Edits to a nanobody directed at a LeuA allosteric domain

The target was the 2-isopropylmalate synthase LeuA allosteric (dimerisation) domain-containing protein from a Myxococcales bacterium.

Target sequence, possibly a single domain of the protein: MGDTDNDEIGRAAAAALEAANTWRGERWFEAADIQLVLELNGGQAPVVTGWTARLGNVEIAGAATAVIALEMLRDVFRNTTASRRTRR

Starting nanobody, numbered sequentially rather than by an antibody scheme: QVQLVESGGGLVQAGDSLRLSCAASGLTSSDNILGWFRQAPGREREFVASINYDGDTDYGTDSVKGRFAISRDNAKNTMYLQMNSLKPEDTAVYYCAALVLIRPGRYHIYWGQGTQVTVSS

Predicted starting complex, target first:
Amino acid sequence: MGDTDNDEIGRAAAAALEAANTWRGERWFEAADIQLVLELNGGQAPVVTGWTARLGNVEIAGAATAVIALEMLRDVFRNTTASRRTRR
Amino acid sequence: QVQLVESGGGLVQAGDSLRLSCAASGLTSSDNILGWFRQAPGREREFVASINYDGDTDYGTDSVKGRFAISRDNAKNTMYLQMNSLKPEDTAVYYCAALVLIRPGRYHIYWGQGTQVTVSS
């Protein structure tokens, strides 16, 4: 994974947090509620398999970078806020 | 079991157009978002465009908006990226991606192998 500096991760996390609080309608979530997880597999020979981001009851798995995981988390909350436009 | 296969990349000159395709298989739900990402040498992979099952689109940067158009054919499970007025800064590996809701609250991103687009001046 081509990781970037902590400033970009921080900005993506802040955007995800803002989207989640907009969805919620109040300032409920805080930065500490975001979980960003490096996924590993391979038993005794560990291999990075991706990144997972979690906030509230939403989880994004399989992201190539931490930033993408957080961006997709943001986008899910933005899409859910406009949920009546996503017709199922 | 989700598989994404990109095609249509190549070497073109500035000002040219190019159309990328992404054939998706194994999508078991209509609740998915397909998208294009790109990665230039020495840079992180970045969002280009996305389209949901209903055809709602989104675009990453202002410099891409208005030049690129994403579309999908749900009958063929194929997504396209029409790239017009190409510039050398569009040079990158372009990746197809699918964001799939696999259970309530849980999304998984699936990735293609990438296709190279090179724009010479």
């Amino acid at each position: 994974m081509g990781d970037t500096d902590n400033d970009e991760i921080g900005r993506a996390a802040a955007a995800a947090l803002e989207a989640a609080n907009t969805w919620r309608g109040e300032r409920w979530f805080e930065a500490a509620d975001i979980q960003l997880v490096l996924e590993l597999n391979g038993g005794q020979a560990p291999v990075v398999t991706g990144w997972t981001a979690r906030l509230g009851n939403v989880e994004i798995a399989g992201a190539a970078t931490a930033v993408i995981a957080l961006e997709m988390l943001r986008d899910v909350f933005r899409n859910t806020t406009a949920s009546r436009r996503t017709r199922r | 079991q989700v598989q994404l296969v990109e095609s249509g990349g190549g070497l073109v000159q500035a000002g040219d157009s190019l159309r990328l395709s992404c054939a998706a298989s194994g999508l078991t739900s209509s609740d998915n978002i397909l998208g294009w990402f790109r990665q230039a040498p020495g840079r992180e992979r970045e969002f280009v465009a996305s389209i949901n099952y209903d055809g709602d689109t989104d675009y990453g940067t202002d410099s891409v908006k208005g030049r690129f158009a994403i579309s999908r054919d749900n009958a063929k499970n194929t997504m396209y990226l029409q790239m017009n007025s190409l510039k050398p800064e569009d040079t990158a590996v372009y990746y197809c991606a699918a964001l799939v809701l696999i259970r309530p609250g849980r999304y998984h991103i699936y990735w293609g192998q990438g296709t190279q687009v090179t724009v010479s001046s």

All structures and binding outcomes described here were predicted by computer, not measured.

1. Binding with Tyr107 to Trp and Ile109 to Phe, both in the binder's CDR3, was predicted to improve. Trp107 kept the backbone hydrogen bonds to target Glu59 and Ala61 and still lay against Ile60 and Val76, although it no longer reached Val58. Phe109 retained the isoleucine's contacts with target Ile60, Ala61, Ala63 and Met72 and added Gly62 and Ile68. Nearby, binder Trp111 exchanged target Ile68 for Ala63, and binder Phe37 lost Met72. Larger rings plausibly filled the nonpolar surface between the target's strand and helix more fully, but this mutant could not apportion the credit. It became the parent sequence.

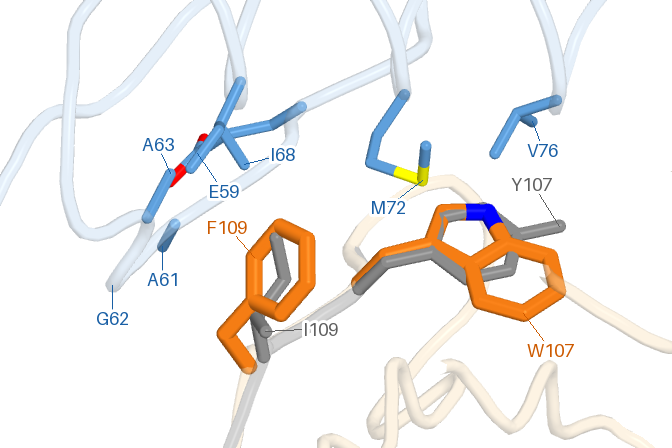
Binder edits Tyr107 to Trp and Ile109 to Phe, with old side chains in gray, new ones in orange, and target residues including Glu59, Ile68, Met72 and Val76 in blue. Only one of the repeated predictions is pictured each time, with dashes for its possible hydrogen bonds; the text goes by what most predictions agree on, which may be fewer bonds.

2. Given Gly105 to Leu in CDR3, the binder was expected to bind the target worse. Leucine preserved the backbone hydrogen bond to target Glu59 and added contact with Asn57 and Val58, so the contacts did not explain the decline. Glycine may have allowed a loop conformation that leucine strained. The parent sequence was retained.

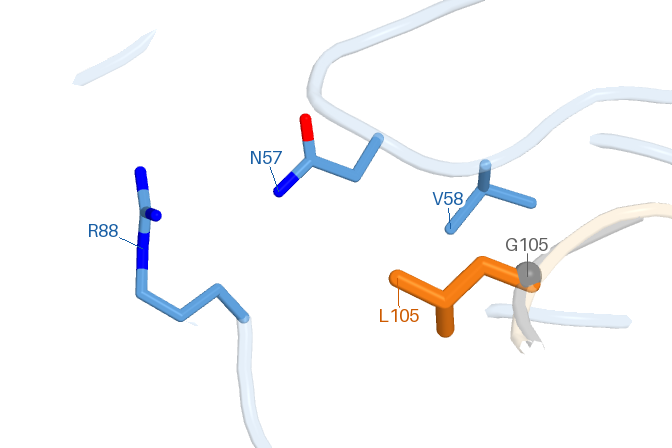
Binder Gly105 to Leu, with target Asn57, Val58 and Arg88.

3. Predicted engagement of the target by the Arg106 to Tyr mutant intensified. This CDR3 arginine had formed a salt bridge with target Glu59. Tyrosine gave up the charge pairing but rested against both Glu59 and Ala61. A flat ring may have suited the face of the strand, and exposed salt bridges often contribute little, although this one comparison did not establish a cause. Tyr106 was carried forward.

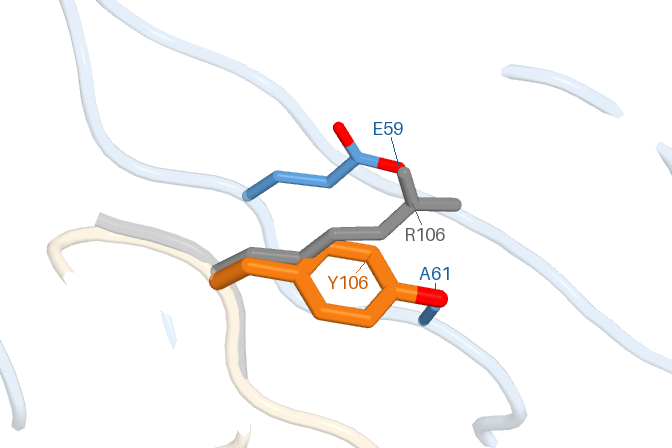
Binder Arg106 to Tyr, with target Glu59 and Ala61.

4. Binding with Asp58 to Ser, in CDR2, improved in the prediction. The aspartate had placed a negative charge close to Asp75 on the target helix, whereas serine hydrogen-bonded to that residue. The binder's framework residue Phe47 also came into contact with target Glu71 and Met72. Replacing repulsion with a small hydrogen-bond donor probably let this face of the nanobody settle against the helix. The mutant became the parent sequence.

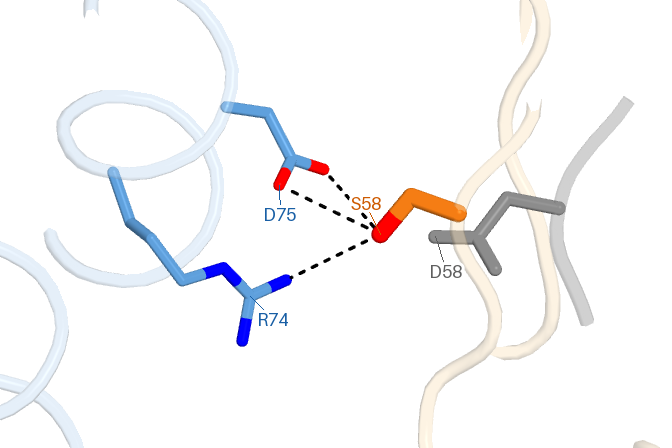
Binder Asp58 to Ser, with target Arg74 and Asp75.

5. With Ser58 changed to Arg, the binder was predicted to bind less well. Arginine lay against target Asp75 and formed a salt bridge with it, but binder Phe47 lost its contact with Glu71. Opposite charge was therefore not sufficient, and the long side chain may have disturbed the close fit that serine permitted. Ser58 stayed.

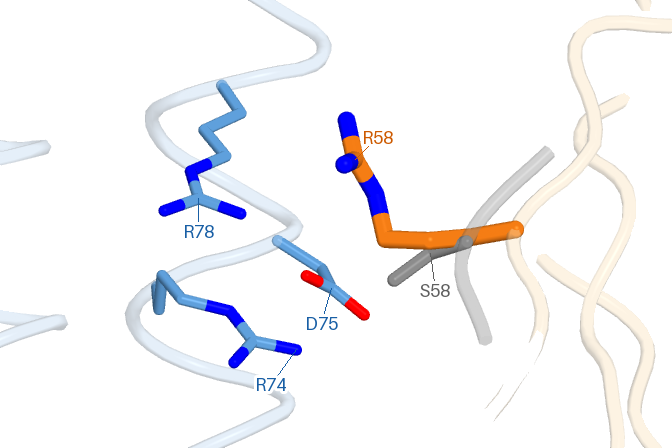
Binder Ser58 to Arg, with target Arg74, Asp75 and Arg78.

6. Modelled engagement by the mutant carrying Leu99 to Trp and Phe109 to Leu waned sharply. In the parent sequence, both CDR3 residues had touched target Ile60 and Met72, with Phe109 extending to Ala63 and Ile68. The mutant could not be placed reliably on the target, so its contacts were unknown. Tryptophan might have crowded this shared nonpolar patch, or leucine might have underfilled it. Neither edit was kept.

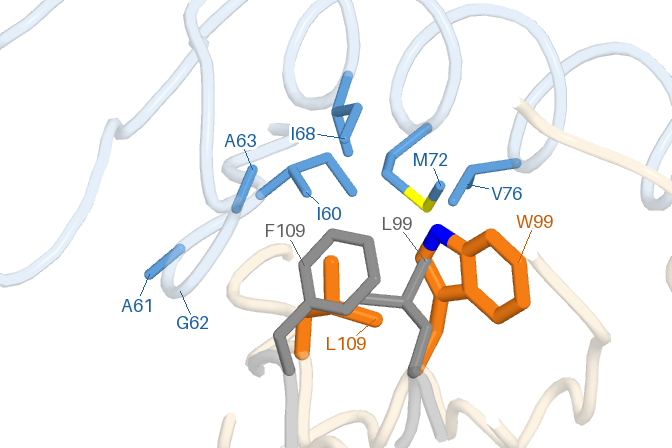
Binder Leu99 to Trp and Phe109 to Leu, with target residues including Ile60, Ala63, Ile68 and Met72.

7. Binding with Ser50 to Asn in CDR2 and Tyr106 to Arg in CDR3 was predicted to hold. Ser50 had only grazed target Asp75, while asparagine hydrogen-bonded to it. Arg106 restored the salt bridge with Glu59, but neither it nor binder His108 now rested on Ala61. Since arginine had fared worse than tyrosine in mutant 3, a gain at position 50 may have offset a loss at 106, or both effects may have been small here. The parent sequence was unchanged.

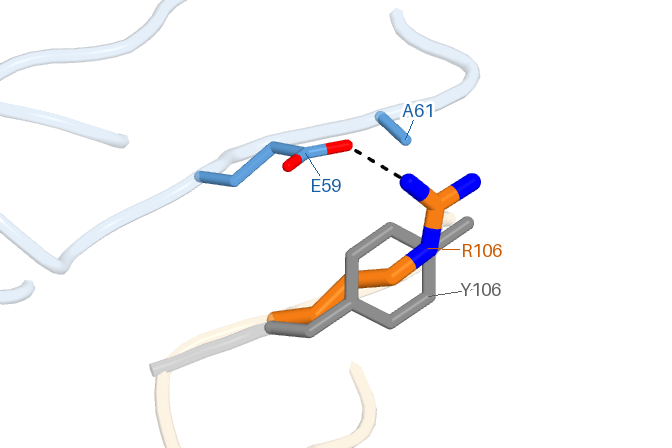
Binder Tyr106 to Arg, with target Glu59 and Ala61.

8. Given Ser58 to Ile and Tyr106 to Trp, the binder was expected to bind far worse. Isoleucine replaced the hydrogen bond to target Asp75 with simple contact, and binder Phe47 again lost Glu71. Trp106 touched and hydrogen-bonded to target Glu59 but lacked the tyrosine's contact with Ala61. A branched nonpolar group beside a carboxylate was a plausible liability, although the tryptophan could also have contributed. Both edits were discarded.

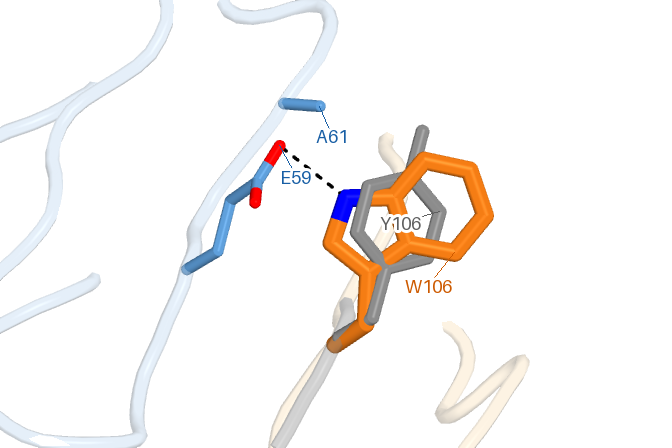
Binder Tyr106 to Trp, with target Glu59 and Ala61.

9. Predicted engagement by the mutant with Asn52 to Ser and Ser58 to Gly, both in CDR2, waned. Position 52 only brushed target Asn79, before and after the edit. Gly58 made no stable contact with the target, so the hydrogen bond to Asp75 disappeared, as did the contact between binder Phe47 and target Glu71. The edits were not separated, but the contacts suggested that position 58 benefited from a hydroxyl as well as small size. The parent sequence stood.

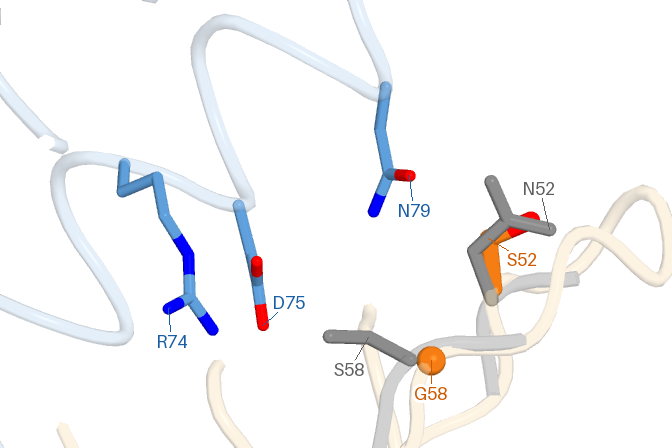
Binder Asn52 to Ser and Ser58 to Gly, with target Arg74, Asp75 and Asn79.

10. Binding with Trp107 to Tyr was predicted to worsen. This reversion kept the backbone hydrogen bonds to target Glu59 and Ala61 and the contacts with Ile60 and Val76, and it even regained Val58. The broader indole perhaps covered Ile60 and Val76 better, a difference that contacts alone would not reveal. The comparison supported tryptophan independently of the other edit in mutant 1, and Trp107 was retained.

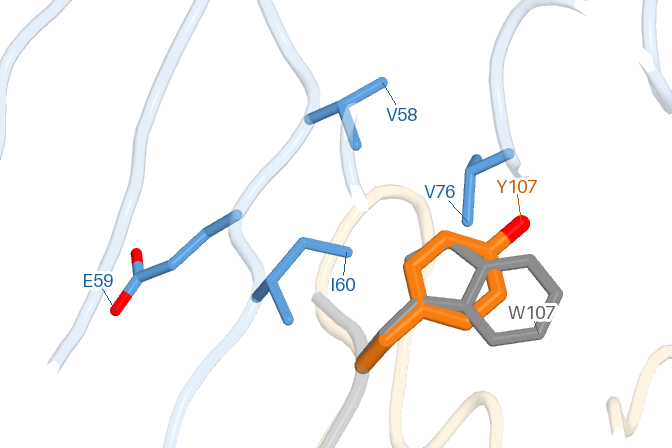
Binder Trp107 to Tyr, with target Val58, Glu59, Ile60 and Val76.

11. With His108 changed to Glu in CDR3, the binder was expected to bind much as before. Histidine had rested on target Ala61, which glutamate scarcely reached. Side chains alternate direction along a strand, so this one probably pointed away from the nonpolar patch occupied by its neighbours at 107 and 109. The edit was not adopted.

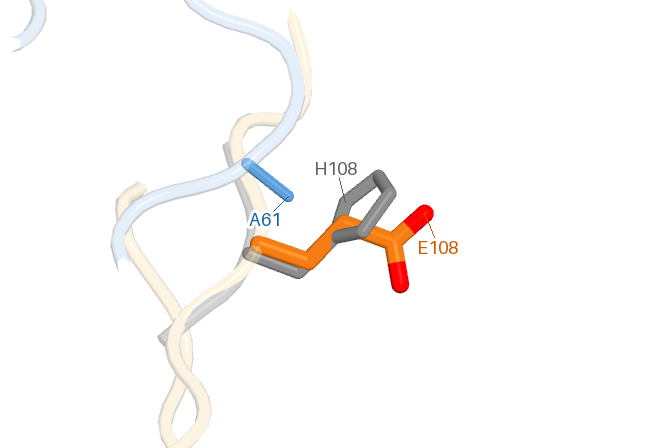
Binder His108 to Glu, with target Ala61.

12. Modelled engagement by the Tyr106 to Asn mutant persisted essentially unchanged. Asparagine still touched target Glu59 but not Ala61. The ring's contact with Ala61 thus appeared dispensable, which argued against it as the whole explanation for mutant 3. Tyr106 remained in the parent sequence.

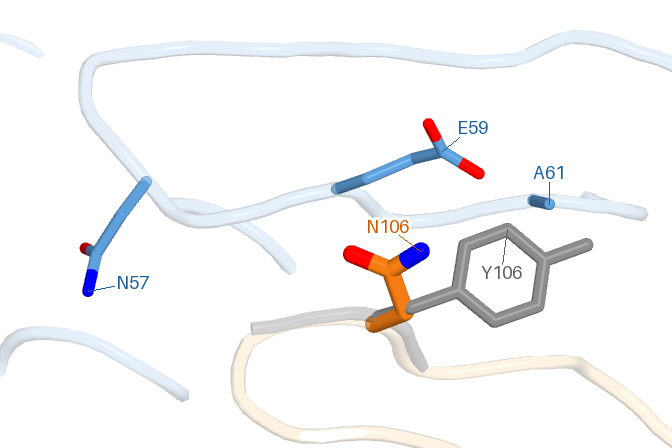
Binder Tyr106 to Asn, with target Asn57, Glu59 and Ala61.

13. Binding with Tyr106 to Gln also held in the prediction. Where tyrosine had covered target Glu59 and Ala61, glutamine made only marginal contact with Glu59. That so little contact could be tolerated suggested a peripheral role for this side chain. The parent sequence was kept.

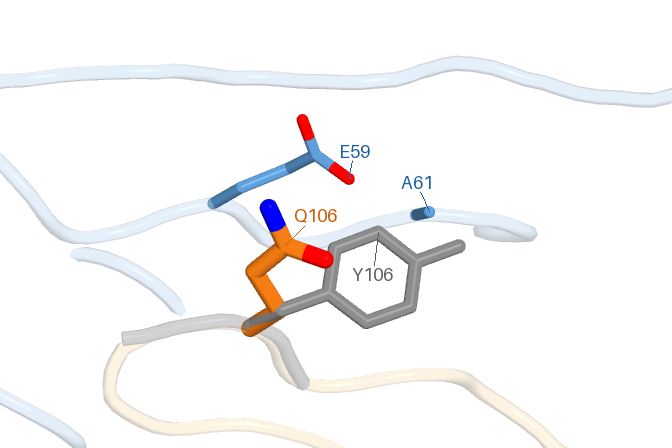
Binder Tyr106 to Gln, with target Glu59 and Ala61.

14. Given Trp107 to Asp, the binder was predicted to bind far worse, and no dependable model of the complex emerged. Tryptophan had covered target Ile60 and Val76 while its backbone paired with Glu59 and Ala61. Aspartate would have removed that cover and put a charge against nonpolar side chains, probably destabilising the strand pairing as well. The edit was rejected.

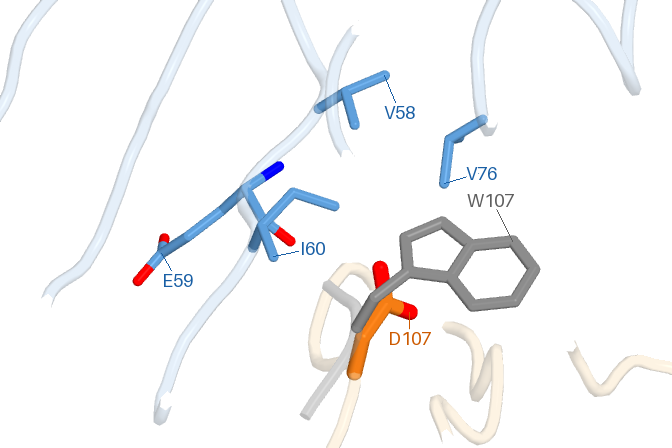
Binder Trp107 to Asp, with the mutant laid onto the parent sequence's pose beside target Val58, Glu59, Ile60 and Val76.

15. Predicted engagement by the mutant with Tyr106 to Lys and His108 to Asp remained about the same. Lysine touched target Glu59 and formed a salt bridge with it, but lost the tyrosine's contact with Ala61. Asp108 only skimmed Ala61, where histidine had rested. The result agreed with the tolerance already seen at both positions and showed no net benefit from pairing with the charge of Glu59. Neither edit was carried forward.

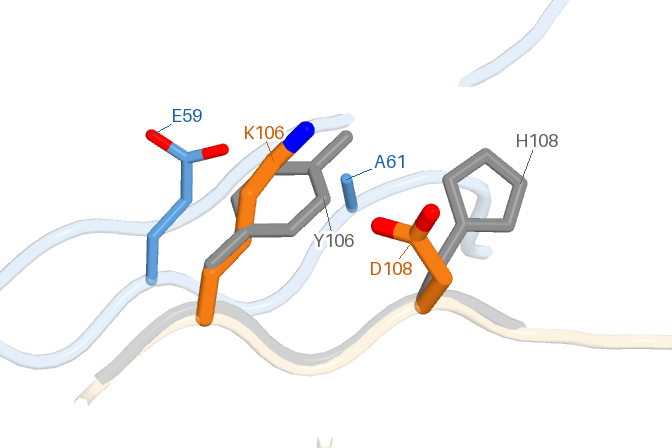
Binder Tyr106 to Lys and His108 to Asp, with target Glu59 and Ala61.

16. Binding with Ser50 to Gly was predicted to worsen greatly. Serine had made only slight contact with target Asp75, and glycine made none that lasted, yet the whole pose shifted. Binder Ser58 lost its hydrogen bond to Asp75, binder Phe47 left Glu71 and Met72, and binder Glu44 approached the like charge of target Asp5. A side chain at position 50, whether serine or the asparagine of mutant 7, may have supported the surface facing the helix. Ser50 was retained.

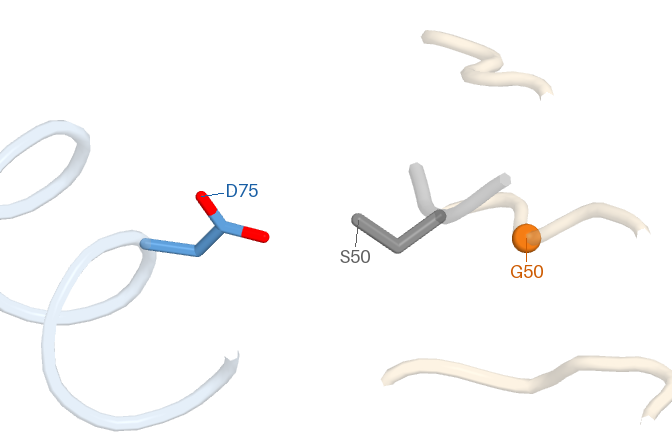
Binder Ser50 to Gly, with target Asp75.

17. With Ser58 changed to Pro and Leu99 to Tyr, the binder was expected to bind far worse, and its position on the target could not be modelled with confidence. Proline could not have replaced the serine's hydrogen bond to target Asp75 and might have distorted CDR2. Tyrosine might have overfilled the space that leucine occupied against target Ile60 and Met72. Either could have been responsible, and the parent sequence was left as it was.

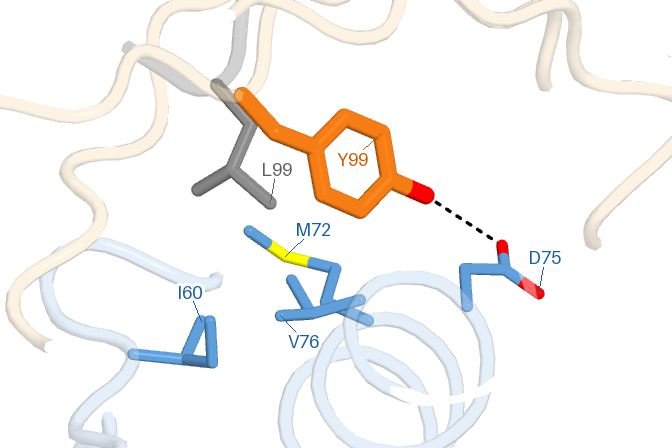
Binder Leu99 to Tyr, with target Ile60, Met72, Asp75 and Val76.

The best design overall was mutant 4, which combined Asp58 to Ser, Arg106 to Tyr, Tyr107 to Trp and Ile109 to Phe. It was predicted to bind far better than the starting nanobody, and its interface was modelled with confidence.

Final sequence: QVQLVESGGGLVQAGDSLRLSCAASGLTSSDNILGWFRQAPGREREFVASINYDGDTSYGTDSVKGRFAISRDNAKNTMYLQMNSLKPEDTAVYYCAALVLIRPGYWHFYWGQGTQVTVSS

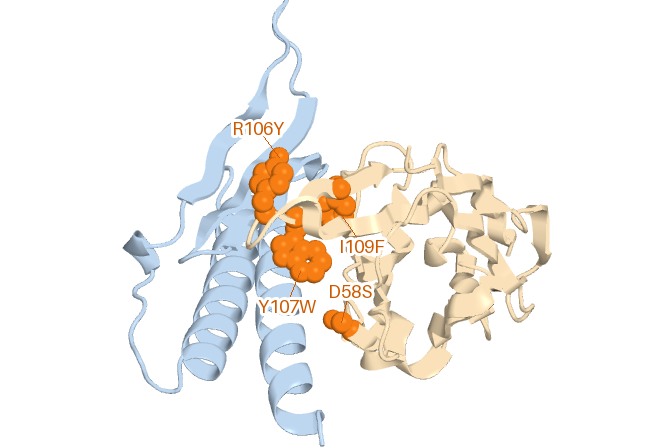
The whole final complex, with the target in pale blue, the binder in pale orange, and side chains that differ from the start as orange spheres.

The predictions favored a binder that paired its backbone with the target strand from Glu59 to Gly62, through Gly105, Trp107, Phe109 and Trp111, while covering the nonpolar surface of target Ile60, Ile68, Met72 and Val76. Tryptophan was preferred at binder position 107 and glycine at 105. Leu99 and Phe109 were central to that cover, although neither position was edited alone, and framework Phe37, Arg45 and Phe47 extended it along the helix. Opposite target Asp75, the predictions favored a small, neutral hydrogen-bond donor at binder position 58, with a small polar side chain kept at 50. Positions 106 and 108 accepted varied polar or charged residues.

The predictions argued against aspartate at 107, leucine at 105, glycine at 50, and either aspartate or arginine at 58. Large aromatics at 99, and isoleucine, glycine or proline at 58, were also suspect, though tested only alongside other edits. Added salt bridges brought no predicted gain, and close nonpolar fit around an intact strand pairing appeared to matter more.